# Side-chain edits at the interface of a minibinder and a STAS/SEC14 domain-containing protein

The starting design was a helical minibinder of 64 residues, modelled against a STAS/SEC14 domain-containing protein. All structures and outcomes here were computed, so statements about binding describe the predicted quality of an interface and rest on no experiment.

Target sequence: MIATYDLDFCHIQIYNDYLVVTMNEGITVVPEHQNIMPGLVEQHFKNKPFVYISNRIHSYSVNPTTHLKSSKIENLIGIAVVSDNTLQKNQTKIEKAFFSKAFEYFTTMEEALQWKDSMIKNHSH

Starting binder sequence: QSFRDEVARYSDEEVYEEIYRILRELYPGLSEERLERFRATLPEVDIETLRDFLAELMEERARR

Backbone model:
């Protein structure tokens, strides 16, 4: 783990080729929350591919149009959602339609990290 | 709460129609490919999830 951030609405853990974002309980994720991303990308992922892992351990929702904004981040190559909640699984089907690159749902962090490794390996070939 | 309560009174058809209307209003440059990907999710997603989405779109519109 390279860095951590505690913001008003989430906790962020930074790694070499991925970040893990945990939204606080009761948050609805909206496109404006992505305003933090340009600074993080410039500081930690400049000129290299990375994966965003949404660790959904709390009861919260995502406005799927948020991912239209996520799609504009050129070196973000995939989004993984980690949740064992069936409602989150259904929600991610809509979210996937609004993201321009790879978007996958997993029930465990271990699976998401394996997928991240595959995504980074295939991108770097 | 308030938009979700309003959407709960919509028929299923009204939910579909309003989602498309608001998406086109908020994102007039949204590609036909993106709209087709969203349309393809409709048989796989329950209507309550679509009501939640519509309520979020109404909130997004209100913030603009």
């Amino acid at each position: 783990m390279i860095a951590t951030y505690d913001l008003d609405f989430c906790h962020i853990q930074i790694y070499n080729d991925y970040l893990v974002v945990t939204m606080n309980e009761g948050i609805t994720v909206v496109p404006e929350h992505q305003n933090i991303m340009p600074g993080l990308v410039e500081q930690h992922f400049k000129n290299k591919p990375f994966v965003y892992i949404s660790n959904r351990i709390h009861s919260y929702s995502v406005n799927p149009t948020t991912h239209l904004k996520s799609s504009k981040i050129e070196n973000l190559i995939g989004i993984a959602v980690v949740s064992d909640n069936t409602l989150q699984k259904n929600q991610t089907k809509i979210e996937k339609a609004f993201f321009s690159k790879a978007f996958e749902y997993f029930t465990t962090m271990e699976e998401a990290l394996q997928w991240k490794d595959s995504m980074i390996k295939n991108h770097s070939h | 709460q308030s938009f979700r309560d309003e959407v709960a009174r919509y028929s299923d058809e009204e939910v579909y129609e309003e989602i498309y209307r608001i998406l086109r209003e908020l994102y007039p440059g949204l590609s036909e490919e993106r709209l087709e990907r969203f349309r393809a999710t409709l048989p796989e997603v329950d209507i309550e999830t679509l009501r939640d989405f519509l309520a979020e779109l109404m909130e997004e519109r209100a913030r603009r």

The binder lay across a hydrophobic patch formed by the target's Pro64, Leu68, Ile94 and Phe98, covering it with Leu23, Tyr27, Leu30, Arg34, Phe38, Val45 and Phe53. On one side, Arg37 and Glu44 of the binder's third helix formed hydrogen bonds with the target segment from Lys93 to Phe99. On the other, Glu56, Glu60 and Arg63 of its fourth helix met a more polar surface that included the target's Glu32, Asn63 and Thr65.

Each mutant was made from, and compared with, the best design up to that point, called the reference. Edited positions always belong to the binder.

## The third helix and the loop before it

With tyrosine in place of Leu30, computed binding went down sharply. This loop leucine had rested against the target's Leu68, and the mutant could not be placed reliably on the target. A rigid ring tipped with a hydroxyl may have been too bulky for a spot that accommodated an aliphatic chain.

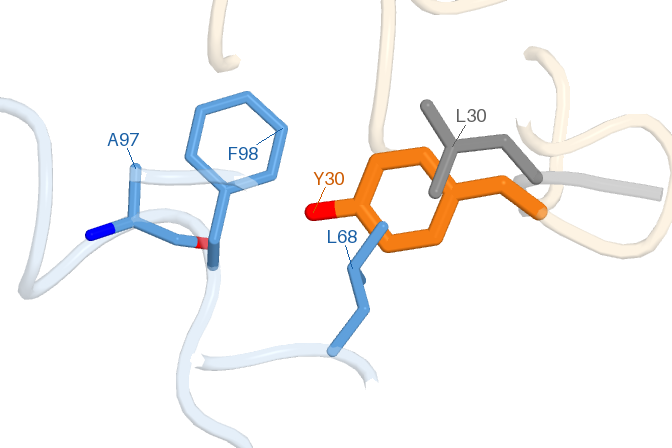
Tyrosine in place of Leu30, overlaid on the reference pose near target Leu68, Ala97 and Phe98, with the old side chain gray, the new one orange and target residues blue. Dashes in these pictures mark polar contacts in a single prediction; the text counts only contacts that most of the models share.

Glutamine in place of Glu44 was strongly disfavored by the calculation. Glu44, in the third helix, had been hydrogen-bonded to the target's Lys93 through its backbone, and the mutant gave no dependable model of the complex. Glutamine has the same backbone, so that contact did not explain the result, although a lost attraction between opposite charges may have contributed.

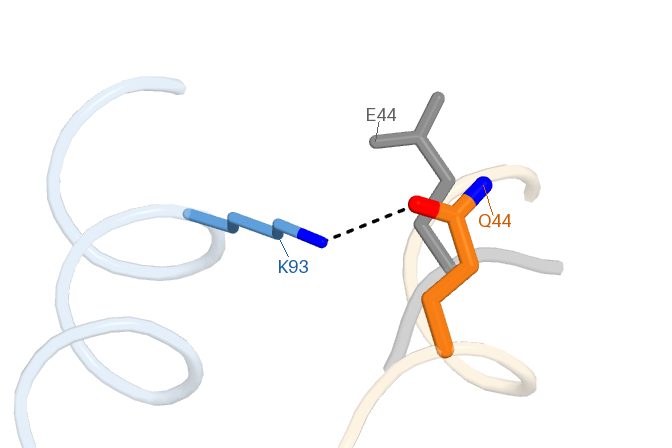
Glutamine in place of Glu44, beside target Lys93.

Glutamine in place of Arg34 was predicted to be damaging. The arginine, also in the third helix, had lain against the target's Phe98, whereas the mutant's position on the target was uncertain. A polar amide was perhaps a poorer neighbor for the aromatic ring.

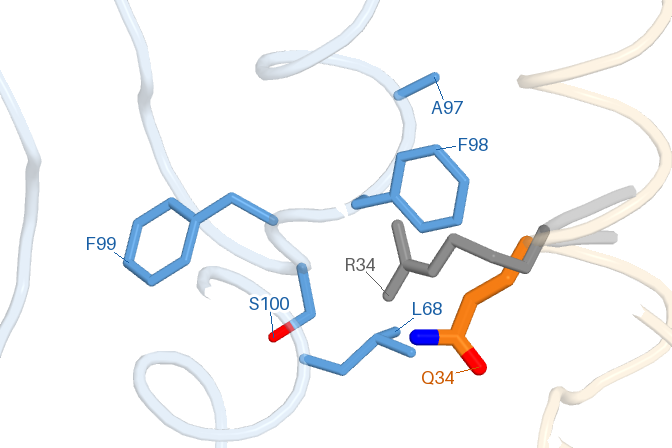
Glutamine in place of Arg34, with target Leu68 and Ala97 through Ser100.

Histidine in place of Arg37 sent computed binding far down. Arg37 had touched the target's Ala97 and formed hydrogen bonds to the backbone of its Lys96 and Phe99. No well-defined complex emerged after the edit, possibly because the shorter, mostly neutral histidine lacked arginine's reach toward this stretch of backbone.

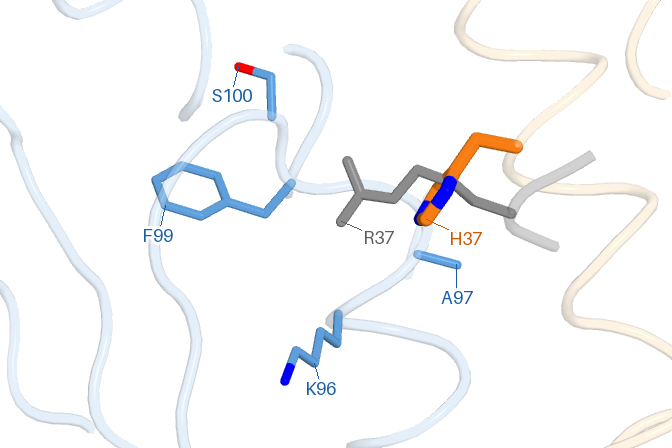
Histidine in place of Arg37, with target Lys96, Ala97, Phe99 and Ser100.

## The hydrophobic patch and its borders

The calculation heavily disfavored tyrosine in place of Glu56. The glutamate had projected from the fourth helix onto the target's Asn63. The mutant had no trustworthy placement from which to read new contacts, but a large ring may have fitted poorly beside this target loop.

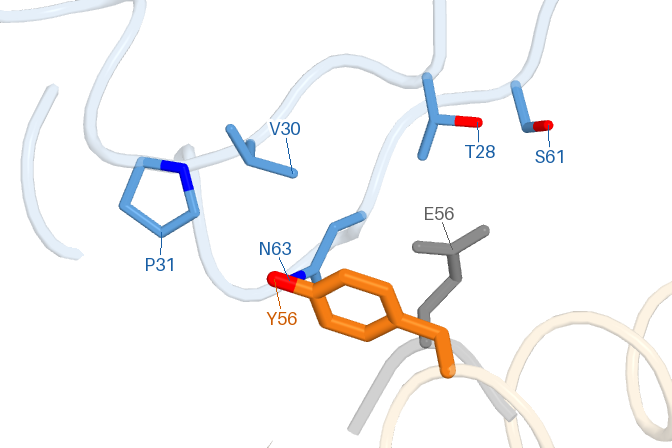
Tyrosine in place of Glu56, with target Thr28, Val30, Pro31, Ser61 and Asn63.

Phenylalanine in place of Leu30 was predicted to be severely damaging. Leucine's contact with the target's Leu68 again gave way to an ill-defined complex. Since phenylalanine lacks tyrosine's hydroxyl, the shared aromatic ring was the likelier cause of both results.

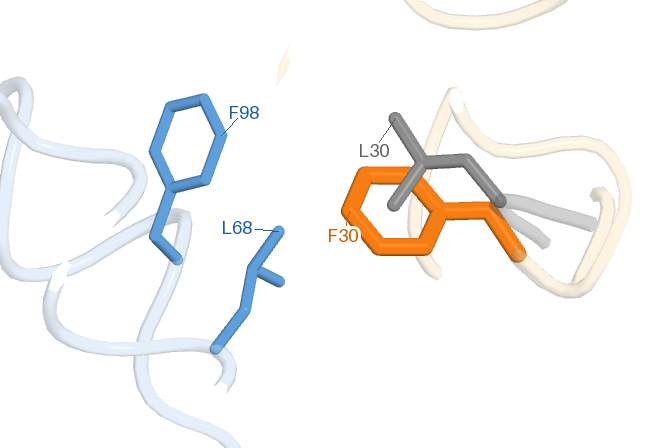
Phenylalanine in place of Leu30, near target Leu68 and Phe98.

Computed binding fell steeply with arginine in place of Phe38. From the third helix, Phe38 had nestled against the target's Ile94 and Phe98, and without it the binder found no settled position. The edit probably both removed nonpolar contact and put a charge where water could not easily reach it.

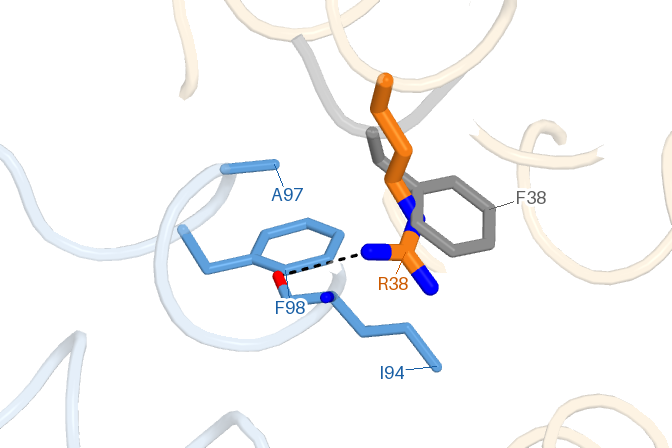
Arginine in place of Phe38, with target Ile94, Ala97 and Phe98.

With threonine in place of Arg34, computed binding went up, and this mutant replaced the starting design as the reference. Thr34 kept the contact with the target's Phe98. Its compact, methyl-bearing side chain may have suited the ring in a way that glutamine's did not. The binder's Arg37 meanwhile lost its hydrogen bonds to the target backbone at Lys96 and Phe99, so those particular bonds appeared dispensable.

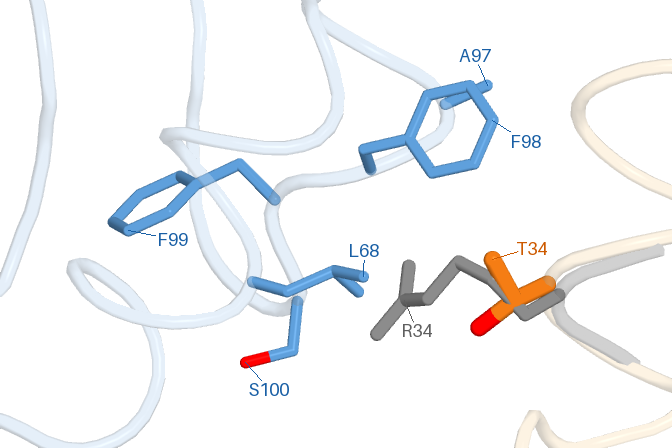
Threonine in place of Arg34, with target Leu68 and Ala97 through Ser100.

Tyrosine in place of Phe38, together with leucine in place of Phe53, was strongly disfavored by the calculation. Both phenylalanines had contacted the target's Ile94 and Phe98, and Phe53, in the fourth helix, had also reached its Pro64 and Thr65. The mutant could not be positioned with any certainty. Burial of a hydroxyl at position 38 was a plausible cost, but neither edit was tried alone.

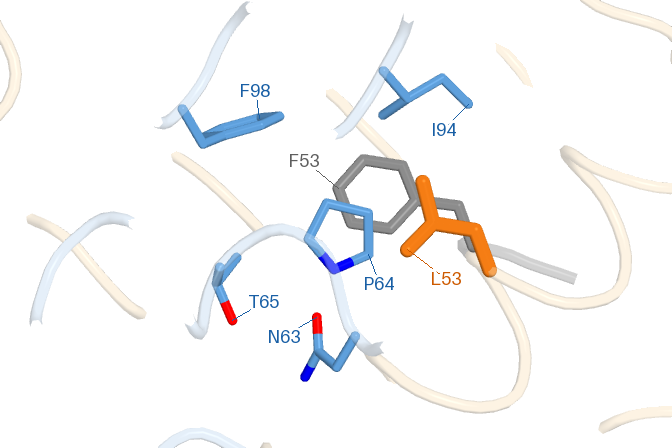
Leucine in place of Phe53, overlaid on the reference pose, with target Asn63, Pro64, Thr65, Ile94 and Phe98.

## The fourth helix and the connecting loops

Proline in place of Asp46, combined with tyrosine in place of Glu60, was favored by the calculation, and both edits were carried forward. In the loop before the fourth helix, Asp46 had only grazed the target's Asn90, whereas proline sat against it and may have stiffened the loop. Position 60 gave up hydrogen bonds to the target's Asn63 and Thr65. The tyrosine instead lay across the target's Val30, Pro31 and Glu32 and hydrogen-bonded to Glu32, an arrangement suited to a nonpolar ring with a polar tip.

Elsewhere, the binder's Thr49 gained contact with target Asn90 and Ile94, its Glu56 left target Asn63, and its Arg63 lost a salt bridge to target Glu32. The net gain could not be assigned to either edit.

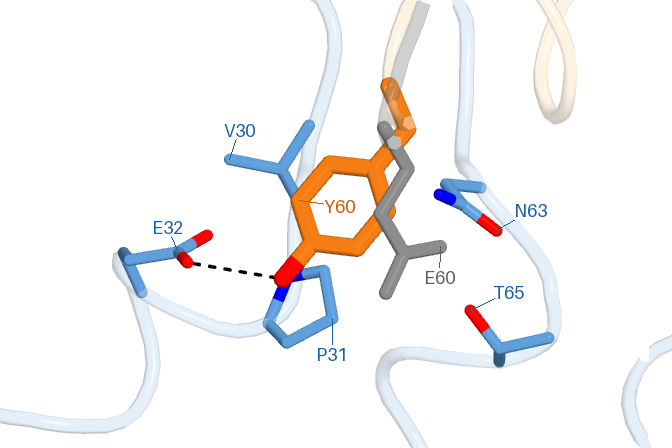
Tyrosine in place of Glu60, with target Val30, Pro31, Glu32, Asn63 and Thr65.

Isoleucine in place of Leu30 and valine in place of Phe53 together raised computed binding, and both entered the reference. Ile30 no longer leaned on the target's Leu68 and only brushed its Phe98. Val53 stayed against the target's Pro64 and Ile94 but did not reach Thr65 or Phe98. These reduced contacts did not explain the gain, and the edits were not separated. An aromatic ring was evidently not required at position 53 in this background.

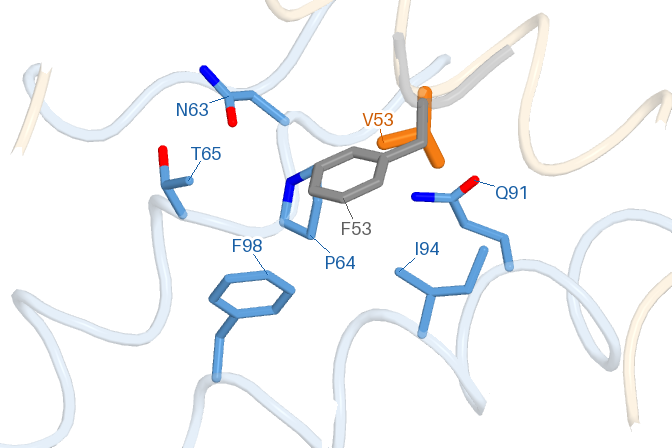
Valine in place of Phe53, with target Asn63, Pro64, Thr65, Gln91, Ile94 and Phe98.

A mutant with glutamine in place of Arg37 and alanine in place of Val53 showed a large drop in computed binding. In the reference, Arg37 touched the target's Ala97 and hydrogen-bonded to its backbone, while Val53 bridged the target's Pro64 and Ile94. No reliable arrangement was found for the mutant. Both edits shortened a side chain at the interface, and either could have been responsible.

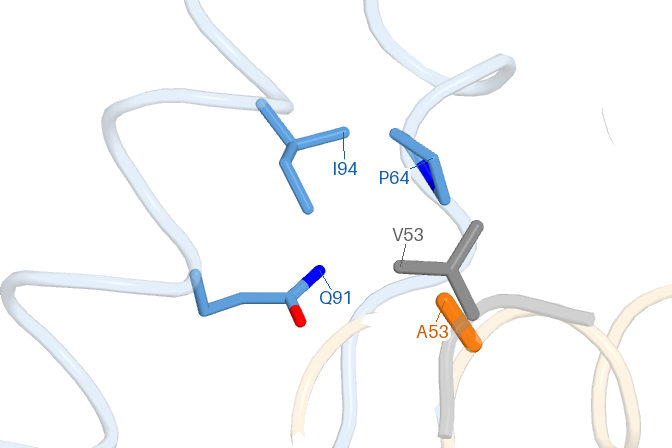
Alanine in place of Val53, overlaid on the reference pose, with target Pro64, Gln91 and Ile94.

Glutamine in place of Tyr27, paired with methionine in place of Tyr60, was predicted to be highly damaging. The loop residue Tyr27 had covered the target's Thr65 and Leu68 and hydrogen-bonded to Thr65, much as Tyr60 had engaged the target's Val30 through Glu32. How the mutant would sit was left unresolved. Each tyrosine had offered a broad ring and a hydroxyl, a combination neither replacement supplied, though their separate importance remained unknown.

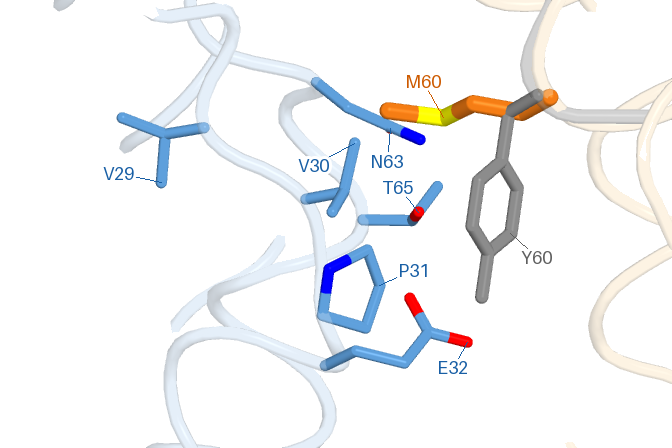
Methionine in place of Tyr60, overlaid on the reference pose, with target Val29 through Glu32, Asn63 and Thr65.

## The middle of the fourth helix, and the second helix

Leucine in place of Glu56 was predicted to be advantageous, and the mutant became the reference. Glu56 had by then come to lie against the target's Ser61, and leucine kept the same partner. The gain may have come from removing a charge at the contact, or from leucine's preference for helices, without the bulk of the tyrosine tried earlier.

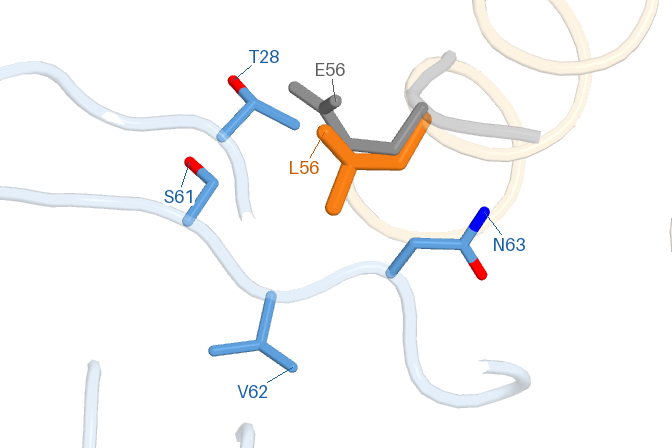
Leucine in place of Glu56, with target Thr28, Ser61, Val62 and Asn63.

With histidine in place of Glu44 and phenylalanine in place of Leu56, computed binding went down. His44 preserved the backbone hydrogen bond to the target's Lys93, and Phe56 touched the target's Val62 as well as Ser61. The binder's Leu50 came into contact with target Ile94, while its Thr41 lost that contact. Either edit could have been at fault, since replacing Glu44 and putting a ring at position 56 had each been disfavored before.

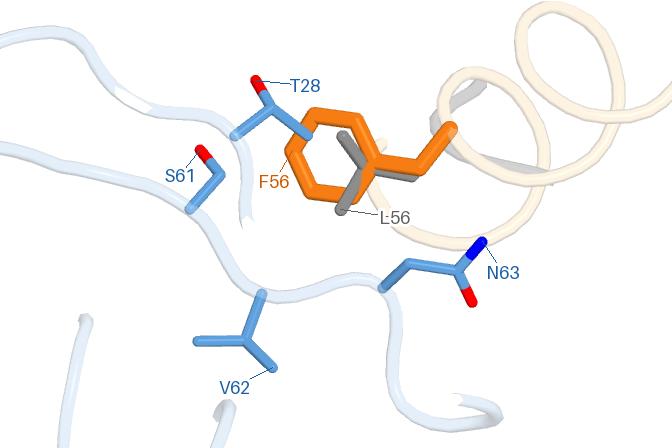
Phenylalanine in place of Leu56, with target Thr28, Ser61, Val62 and Asn63.

Alanine in place of Leu57 was disfavored by the calculation, and by a wide margin. Leu57 had only skimmed the target's Asn63 and Thr65, and alanine made no lasting contact with the target. Here too, the binder's Leu50 took over from its Thr41 against target Ile94. So small a direct loss did not account for the outcome, and the leucine may instead have helped to hold the fourth helix in position.

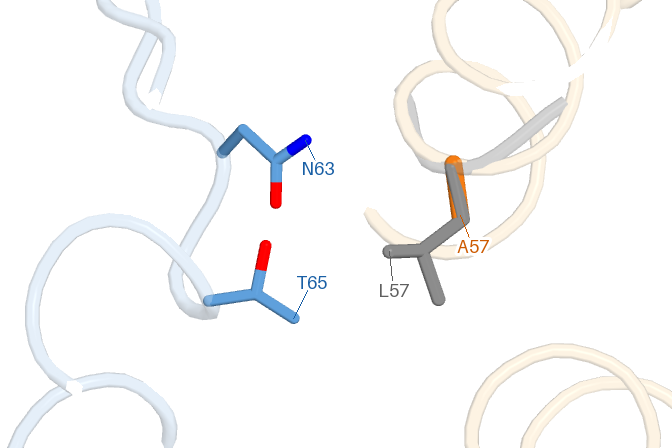
Alanine in place of Leu57, near target Asn63 and Thr65.

Leucine in place of Ile22 was predicted to be tolerated, leaving computed binding about the same, and the reference was retained. Neither residue made persistent contact with the target from this position in the second helix, consistent with a neutral exchange of similar hydrophobic side chains.

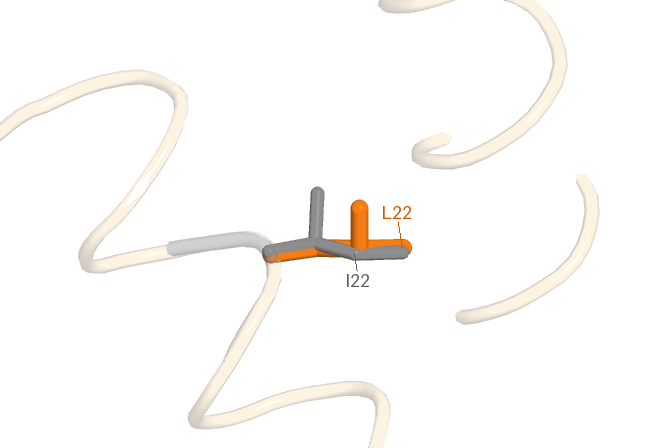
Leucine in place of Ile22, with no target residue near enough to be drawn.

## The interface as a whole

The best design overall was the mutant that introduced leucine in place of Glu56. It also carried Ile30, Thr34, Pro46, Val53 and Tyr60. Its computed binding was far above that of the starting design, and its interface was predicted with confidence.

Final binder sequence: QSFRDEVARYSDEEVYEEIYRILRELYPGISEETLERFRATLPEVPIETLRDVLALLMEYRARR

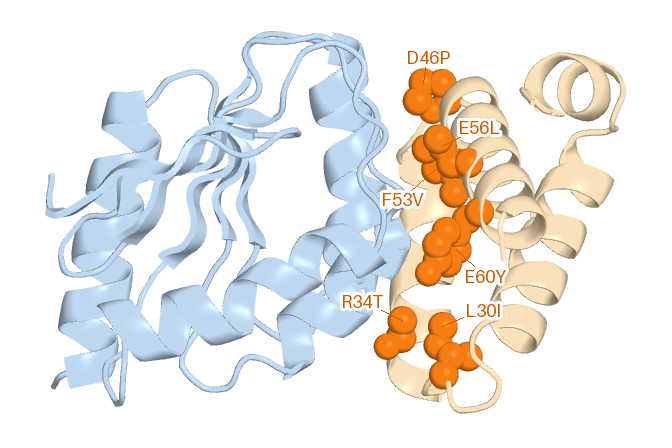
The final complex, with the target pale blue, the binder pale orange and side chains that differ from the start shown as orange spheres.

The predictions favored a binder that covered the target's Ile94 and Phe98 with largely nonpolar surface. Phe38 spanned both, supported by Leu23 and a compact Thr34 at Phe98, and by Thr41, Val45 and Val53 at Ile94. Around this center they favored tyrosines at binder positions 27 and 60, combining ring contact with hydrogen bonds to the target's Thr65 and Glu32, respectively. They also favored a long arginine at 37 reaching the target backbone, glutamate at 44 near target Lys93, and leucines at 56 and 57. The binder's Pro46 and Thr49 completed the interface at target Asn90, although Pro46, like Ile30, Val53 and Tyr60, was favored only as part of a pair.

The predictions argued against aromatic rings at binder position 30 and probably 56, a charged residue such as arginine at 38, glutamine at 34 or 44, histidine at 37, and alanine at 57. Shortening Arg37 and Val53 together, or replacing both interface tyrosines, was also disfavored. Extent of contact alone was a poor guide: a design could give up contacts and still rise in computed binding, while trimming a leucine that scarcely met the target lowered it greatly.